# Design review: a minibinder against a YbgC/FadM family thioesterase

The target was a YbgC/FadM family acyl-CoA thioesterase from the DPANN group.

Target sequence: MEIKVNLNKLEFRVRYSHTDHFGVIYYGRYLDWLEAGRTEILRENGISYADYEKRGLFAPVVKLEIEYKKPAKYDEIIVLETRIERIGNSSVEFSYKLYRKGDNALVAGGKTVNVFIKKNGEKARVPDDVRNILED

Starting binder: GASRRITAEIPPESYAAFIELYEELSAEHGVTFSEVQRLYLEGFDPDDPEATRERVLRRVAERKRR

Structure prediction before any mutation:
């Protein structure tokens, strides 16, 4: 692969159905956005996350940290920046920054550790095409 | 809620159970990996992984849509 991308940006508009009665987005919706970020950054590197799953190779989030700085409210546009920070033997660490498009206010920050595992729960090596994203 | 920080962790001994839960729910209800993972992490109790699994099963089974 000649192109290596370790930062991805996505935009999400906060939908009414995704907010509580205070108009603040539900925590679980951030998890969906983070997953979209991971999927898209891999796709930008020519890697189909779905193809791994078809072969019985999964990369679930096994560790999550997320810190909310400000609420995200209905109809705001939130920019998600996803970065690959580190690649271990079986693990990939992602970091996330979420900010409001209009004023660049930091809404949330976070990290996930994803581990490659087989159907039987056994750890697997991070595939070479993923590993090569951070290789010089 | 006024929670400012959320953390969650799936320990290595639970990896196989997590994949089994996903495959079971996907086969029966057509849920996605992302949806199962989200529900699991939202309710994860590190002291009682079986209660976590049962809770996720119940929440998915009670849905009116896929």
């Amino acid at each position: 692969m000649e192109i290596k991308v370790n930062l991805n940006k996505l935009e999400f508009r906060v939908r009414y159905s995704h907010t509580d009665h205070f108009g603040v987005i539900y925590y679980g919706r951030y998890l969906d956005w983070l997953e979209a970020g991971r999927t898209e950054i891999l796709r930008e590197n020519g890697i189909s996350y779905a193809d791994y799953e078809k072969r019985g190779l999964f990369a679930p989030v096994v560790k999550l940290e997320i810190e909310y700085k400000k609420p995200a409210k209905y109809d705001e546009i939130i920019v998600l920046e996803t970065r690959i920070e580190r690649i271990g033997n079986s693990s990939v660490e992602f970091s996330y920054k979420l900010y409001r498009k209009g004023d660049n206010a930091l809404v949330a920050g976070g990290k996930t550790v994803n581990v490659f595992i087989k159907k039987n729960g056994e750890k697997a090596r991070v595939p070479d095409d993923v590993r090569n994203i951070l290789e010089d | 809620g006024a929670s400012r920080r959320i953390t969650a962790e799936i320990p290595p001994e639970s990896y196989a159970a997590f994949i089994e839960l996903y495959e079971e729910l996907s086969a029966e209800h057509g849920v996605t990996f992302s949806e199962v993972q989200r529900l699991y992490l939202e309710g994860f109790d590190p002291d009682d992984p079986e209660a976590t699994r049962e809770r996720v099963l119940r929440r998915v089974a009670e849905r009116k849509r896929r």

Every structure and binding outcome here came from a computed prediction, and none was measured.

1. With I6F/F18I/L41E, predicted affinity fell far below that of the starting design, which remained the incumbent. Binder I6 had rested against target Y27 and Y68, F18 against target P60, and L41 against target L31 and V61. The candidate could not be placed reliably, so its contacts were unknown. A charge at the hydrophobic site of L41 was a plausible cause, but was not tested alone.

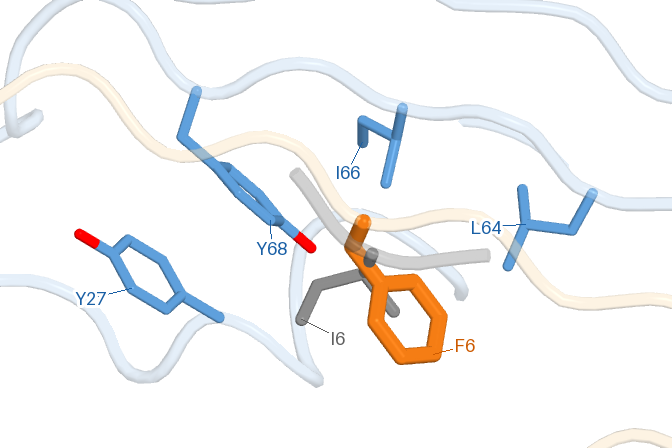
I6F near target Y27, L64, I66 and Y68, with the old side chain in gray, the new one in orange and target residues in blue. Only one of the repeated predictions is pictured each time, with dashes for its possible hydrogen bonds; the discussion ignores those that don't recur across predictions.

2. When the binder took on I6A/A8V, its predicted engagement was enhanced, and it became the incumbent. Both strand positions kept their backbone hydrogen bonds, to target I66 and L64 respectively. A6 still touched target Y27 but no longer reached Y68. Elsewhere, binder S34 gained a hydrogen bond to target E35, and T7 lost contact with target E65. These shifts did not clearly explain the gain.

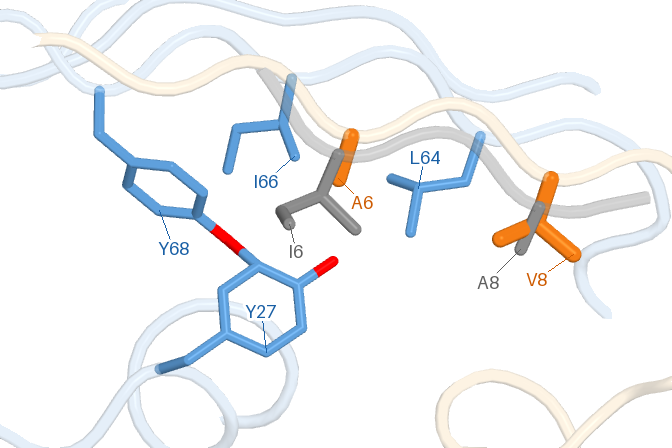
I6A/A8V beside target Y27, L64, I66 and Y68.

3. Following I10K/Y15M/R38H, the binder was predicted to bind far less tightly, and the incumbent stayed. Binder I10 and Y15 had both met target V62, with Y15 also reaching I117, G121 and K123, while binder R38 had formed a salt bridge with target D32. No dependable model of the new complex emerged, so damage to this packing or charge pairing could only be suspected.

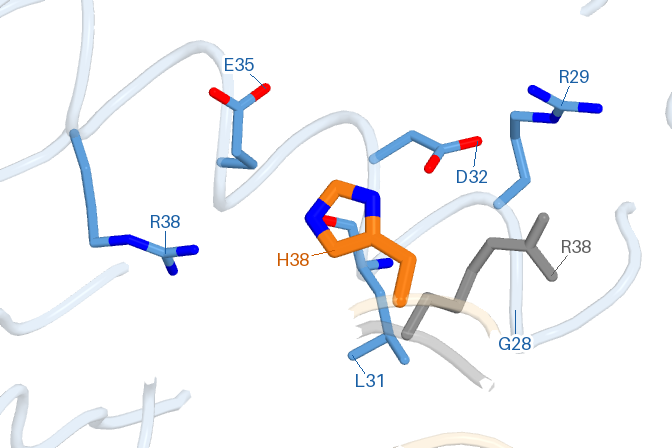
Binder R38H with target G28, R29, L31, D32, E35 and the target's own R38.

4. Carrying R4Y/V8L/I10V, the candidate was modelled as a weaker binder than the incumbent and was dropped. All three positions kept their backbone pairing with the target. Y4 touched target Y68 but lacked the arginine's contact with Y27, and the smaller V10 still met target V62. The contacts did not single out a cause.

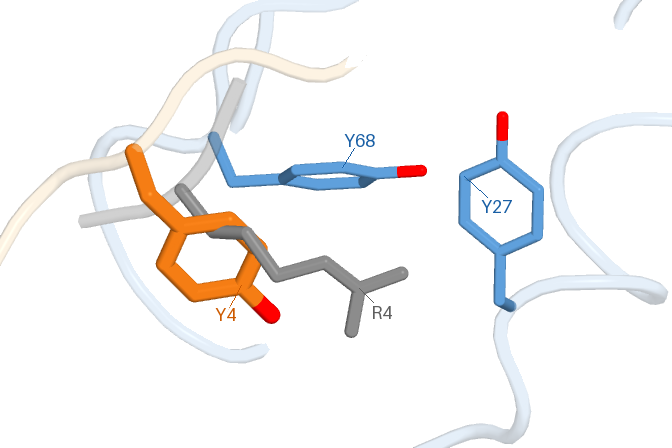
R4Y beside target Y27 and Y68.

5. Under I10Y, computed affinity was greatly diminished, and isoleucine was kept. Both residues made a backbone hydrogen bond with target V62 and lay against it, so the contacts left the loss unexplained. A branched aliphatic side chain may have suited this strand position better than a large ring with a polar tip.

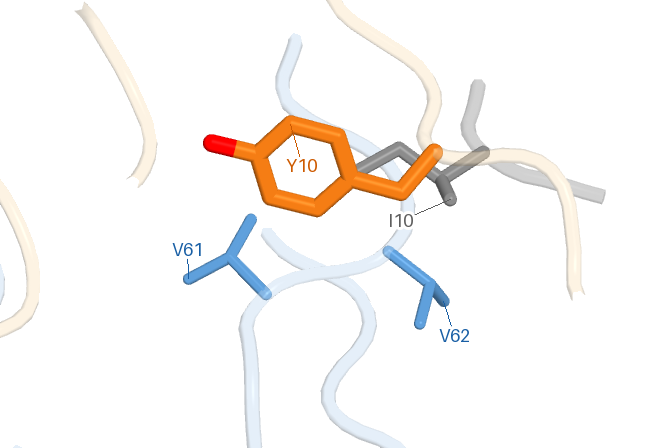
I10Y beside target V61 and V62.

6. Once the binder took on A6T, its modelled engagement was enhanced, and the mutation was carried forward. Threonine kept the alanine's contact with target Y27 and its backbone bond to I66, and added both packing and a hydrogen bond with Y68. Binder V8 also settled against target L64, and E42 hydrogen-bonded to the backbone of target G28. Threonine probably fitted because it favors strands and offers a hydroxyl as well as a methyl to the neighboring tyrosines.

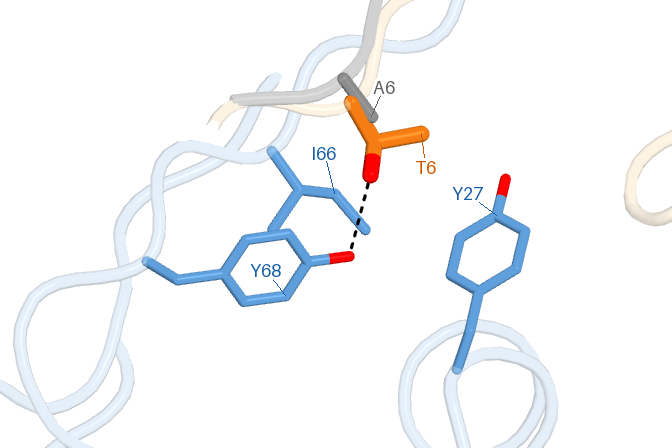
A6T among target Y27, I66 and Y68.

7. After Y15H/A16T/I19F, the binder was expected to hold the target less tightly, and the incumbent stood. H15 kept contact with target V62 but lost the tyrosine's reach to I117, G121 and K123. F19 met target F58, I117 and K119 as isoleucine had, and position 16 had little contact before or after. The shrunken footprint at position 15 was the likeliest cause, though not an isolated one.

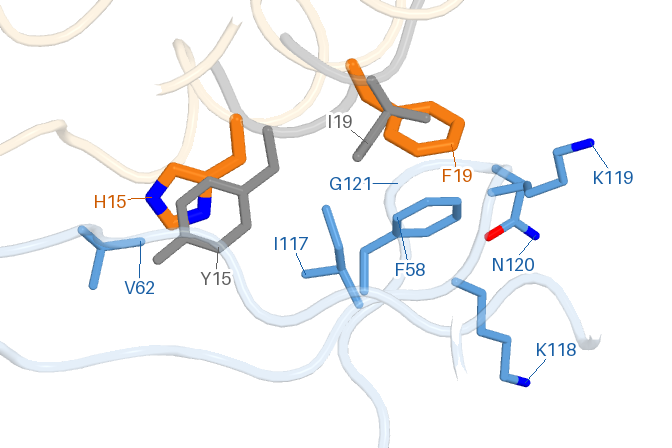
Y15H/I19F with target F58, V62 and I117 through G121.

8. With Y15T/F33N, the candidate was predicted to be a far weaker binder and was set aside. Of the tyrosine's target partners, T15 retained only I117. N33 hydrogen-bonded to target E53 but gave up the phenylalanine's contacts with F58 and P60. The new polar bond apparently could not make up for the loss of two aromatic rings.

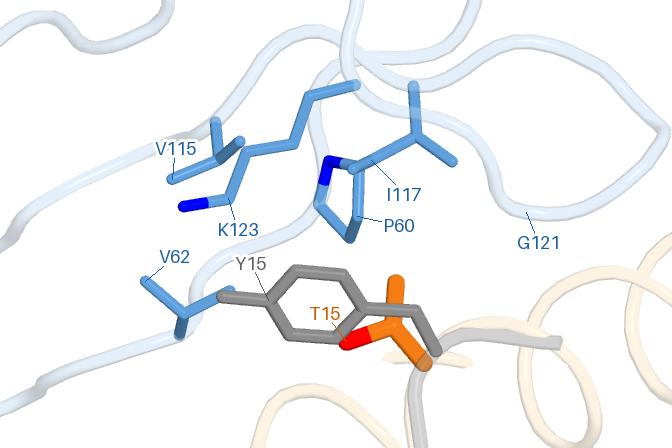
Y15T with target P60, V62, V115, I117, G121 and K123.

9. With T7R, predicted affinity stayed about level with the incumbent, and the mutation was not adopted. Threonine had only grazed target L64 and E65, whereas arginine lay along E65 and formed a salt bridge. The cost of desolvating and ordering a flexible side chain may have offset that attraction.

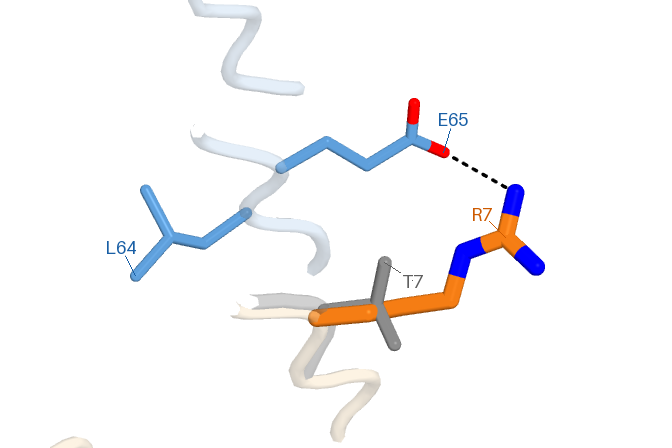
T7R beside target L64 and E65.

10. When the binder took on R5N/E42V, its computed engagement was impaired, and neither mutation was kept. N5 still touched target E67 but lacked the salt bridge, and binder S3 lost its hydrogen bond to that residue. V42 stayed against target Y27 but lost the glutamate's contact and hydrogen bond with G28. Either site could have accounted for the decline.

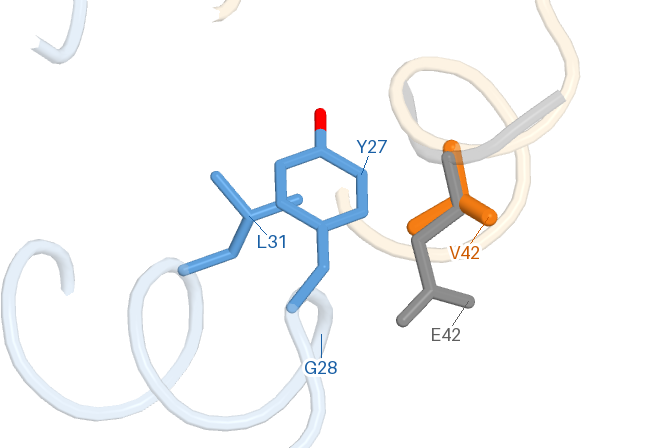
E42V near target Y27, G28 and L31.

11. Following T6I, the binder was predicted to bind less tightly, so threonine stayed. Isoleucine preserved the packing with target Y27 and Y68 and the backbone bond to I66. The hydrogen bond to Y68 disappeared, as did that between binder E42 and target G28. Since both side chains are beta-branched, this suggested that the hydroxyl mattered more than added hydrophobic bulk.

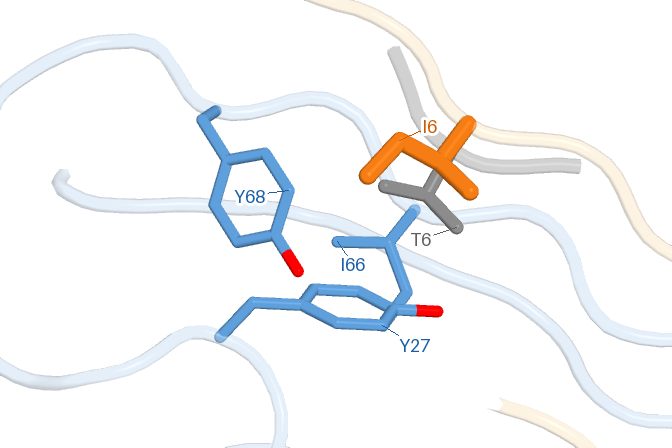
T6I among target Y27, I66 and Y68.

12. Carrying T7M, the candidate was modelled as much the same binder as the incumbent, which was retained. Methionine made fuller contact with target E65. Meanwhile, binder S3 and E42 lost their hydrogen bonds to target E67 and G28, and S34 left target E35. These changes were presumably minor or cancelled out.

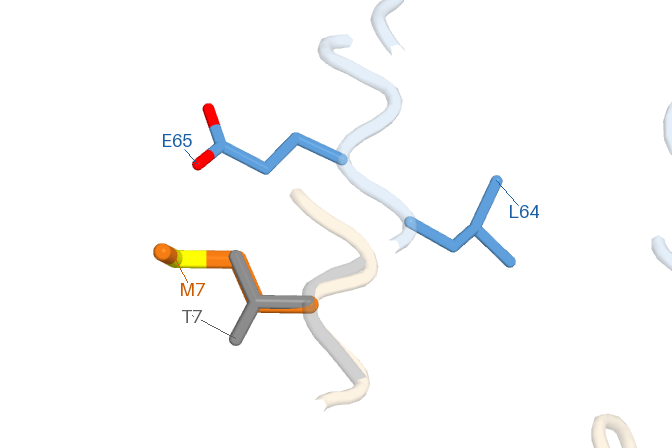
T7M beside target L64 and E65.

13. Under R4L/T6V/I19V, predicted affinity was diminished, and the candidate was dropped. V6, similar to threonine in shape but without its hydroxyl, lost the hydrogen bond to target Y68 and the contact with Y27. L4 picked up target Y27, and V19 kept the isoleucine's partners, but binder V8, R38 and E42 each lost some packing. The result fitted a role for the hydroxyl without isolating it.

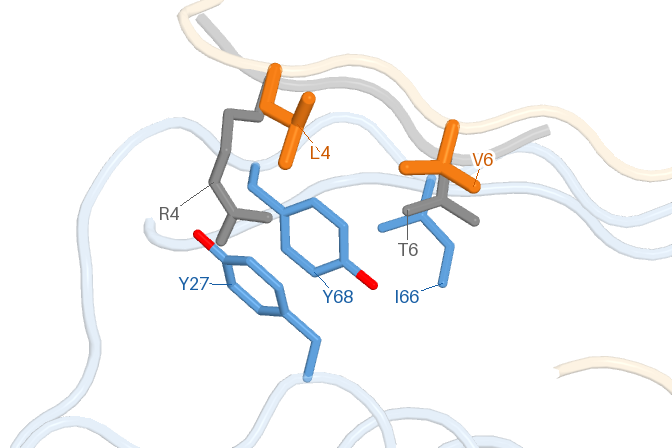
R4L/T6V with target Y27, I66 and Y68.

14. When the binder took on S3P, its expected engagement was roughly preserved, and serine stayed. This loop residue had hydrogen-bonded to target E67, while proline only brushed E67 and Y68. The bond therefore seemed to contribute little.

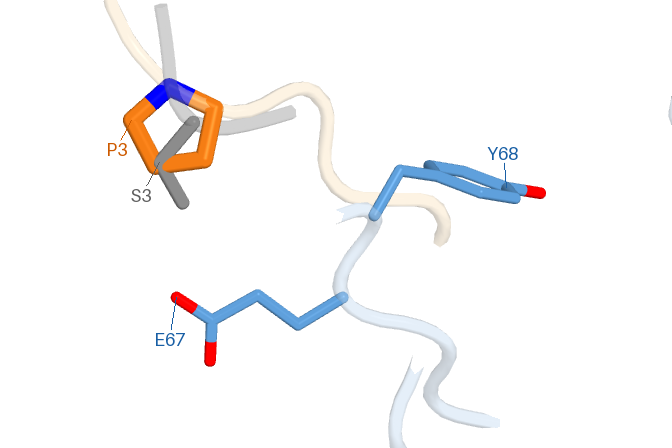
S3P near target E67 and Y68.

15. Following P12E/E23F/R38K, the binder was predicted to bind more tightly and became the incumbent. E12 formed a salt bridge with target K123, where proline had made no lasting contact. F23 gave up a salt bridge with target K119 but lay against both that lysine and F58. K38 kept the bridge to target D32 and added packing against it, while binder E42 and S34 lost packing with target G28 and E35. The new charge pair and the aromatic contact were both plausible contributors, but no mutation could be credited alone.

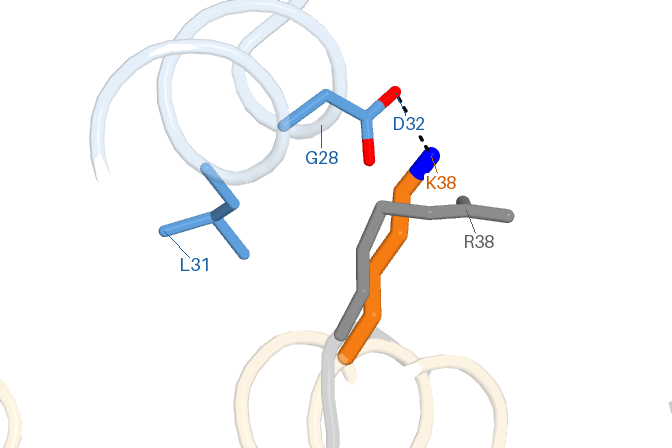
Binder R38K with target G28, L31 and D32.

16. Carrying Y15L/F18L/K38R, the candidate was computed to be a weaker binder and was not kept. L15 held target V62 and I117 but fell short of G121 and K123, and L18 scarcely reached target P60, where phenylalanine had rested. Binder R38 kept the salt bridge to target D32 with less surrounding packing. The leucines probably covered this surface less well than the rings, although the arginine may also have contributed.

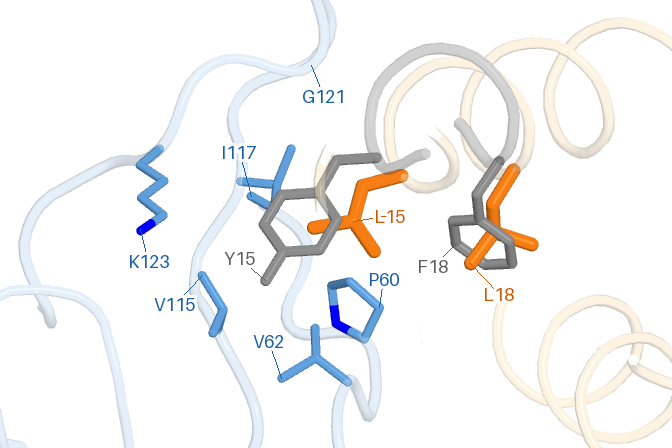
Y15L/F18L with target P60, V62, V115, I117, G121 and K123.

17. With E9Q/E12P/I19G, predicted affinity dropped sharply, and the incumbent stood. Q9 gained contact with target K63, but P12 lost the salt bridge to target K123. G19 left almost nothing of the isoleucine's packing against target F58, I117 and K119. Glycine also tends to destabilize helices, making it a likely but unproven contributor.

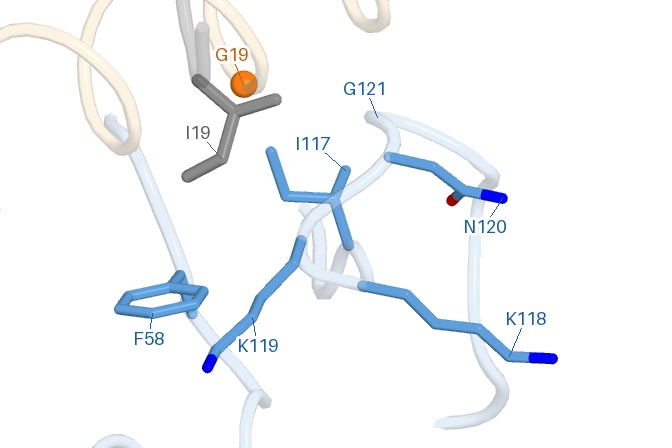
I19G with target F58 and I117 through G121.

The best design was candidate 15, which carried I6T/A8V/P12E/E23F/R38K relative to the start. It was predicted to bind far better than the starting design, with a confidently modelled interface.

Final binder: GASRRTTVEIPEESYAAFIELYFELSAEHGVTFSEVQKLYLEGFDPDDPEATRERVLRRVAERKRR

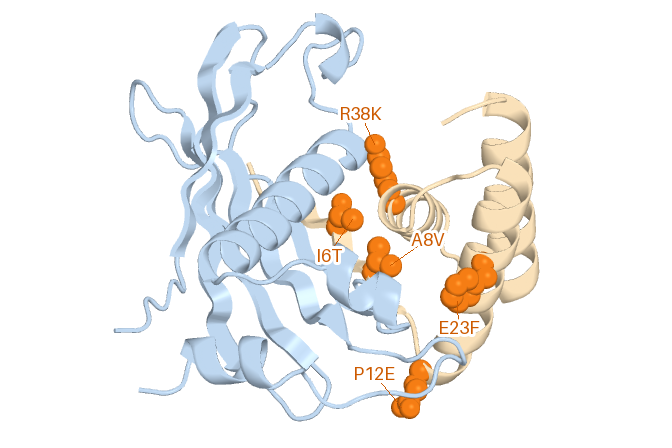
The whole final complex, with the target in pale blue, the binder in pale orange and side chains that differ from the start as orange spheres.

The predictions favored a binder strand whose positions 4, 6, 8 and 10 paired with the backbone of target Y68, I66, L64 and V62. Single mutations gave the firmest side-chain preferences: hydrogen-bonding threonine over alanine or isoleucine at position 6, and isoleucine over tyrosine at position 10. Positions 3 and 7 tolerated the changes tried, without gain.

On the helices, the evidence came from combined mutations. The predictions favored large aromatic or aliphatic side chains at binder Y15, F18, I19, F23 and F33, covering the target surface around F58, P60, V62 and I117, with binder L41 against target L31 and V61. Complementary charges flanked this packing, as binder R5, E12 and K38 met target E67, K123 and D32. Binder Y22 and Q37 also sat in the interface but were never varied. The changes to avoid, as far as the predictions showed, were removing the hydroxyl at position 6, placing tyrosine at position 10, and making the hydrophobic helix contacts smaller or polar.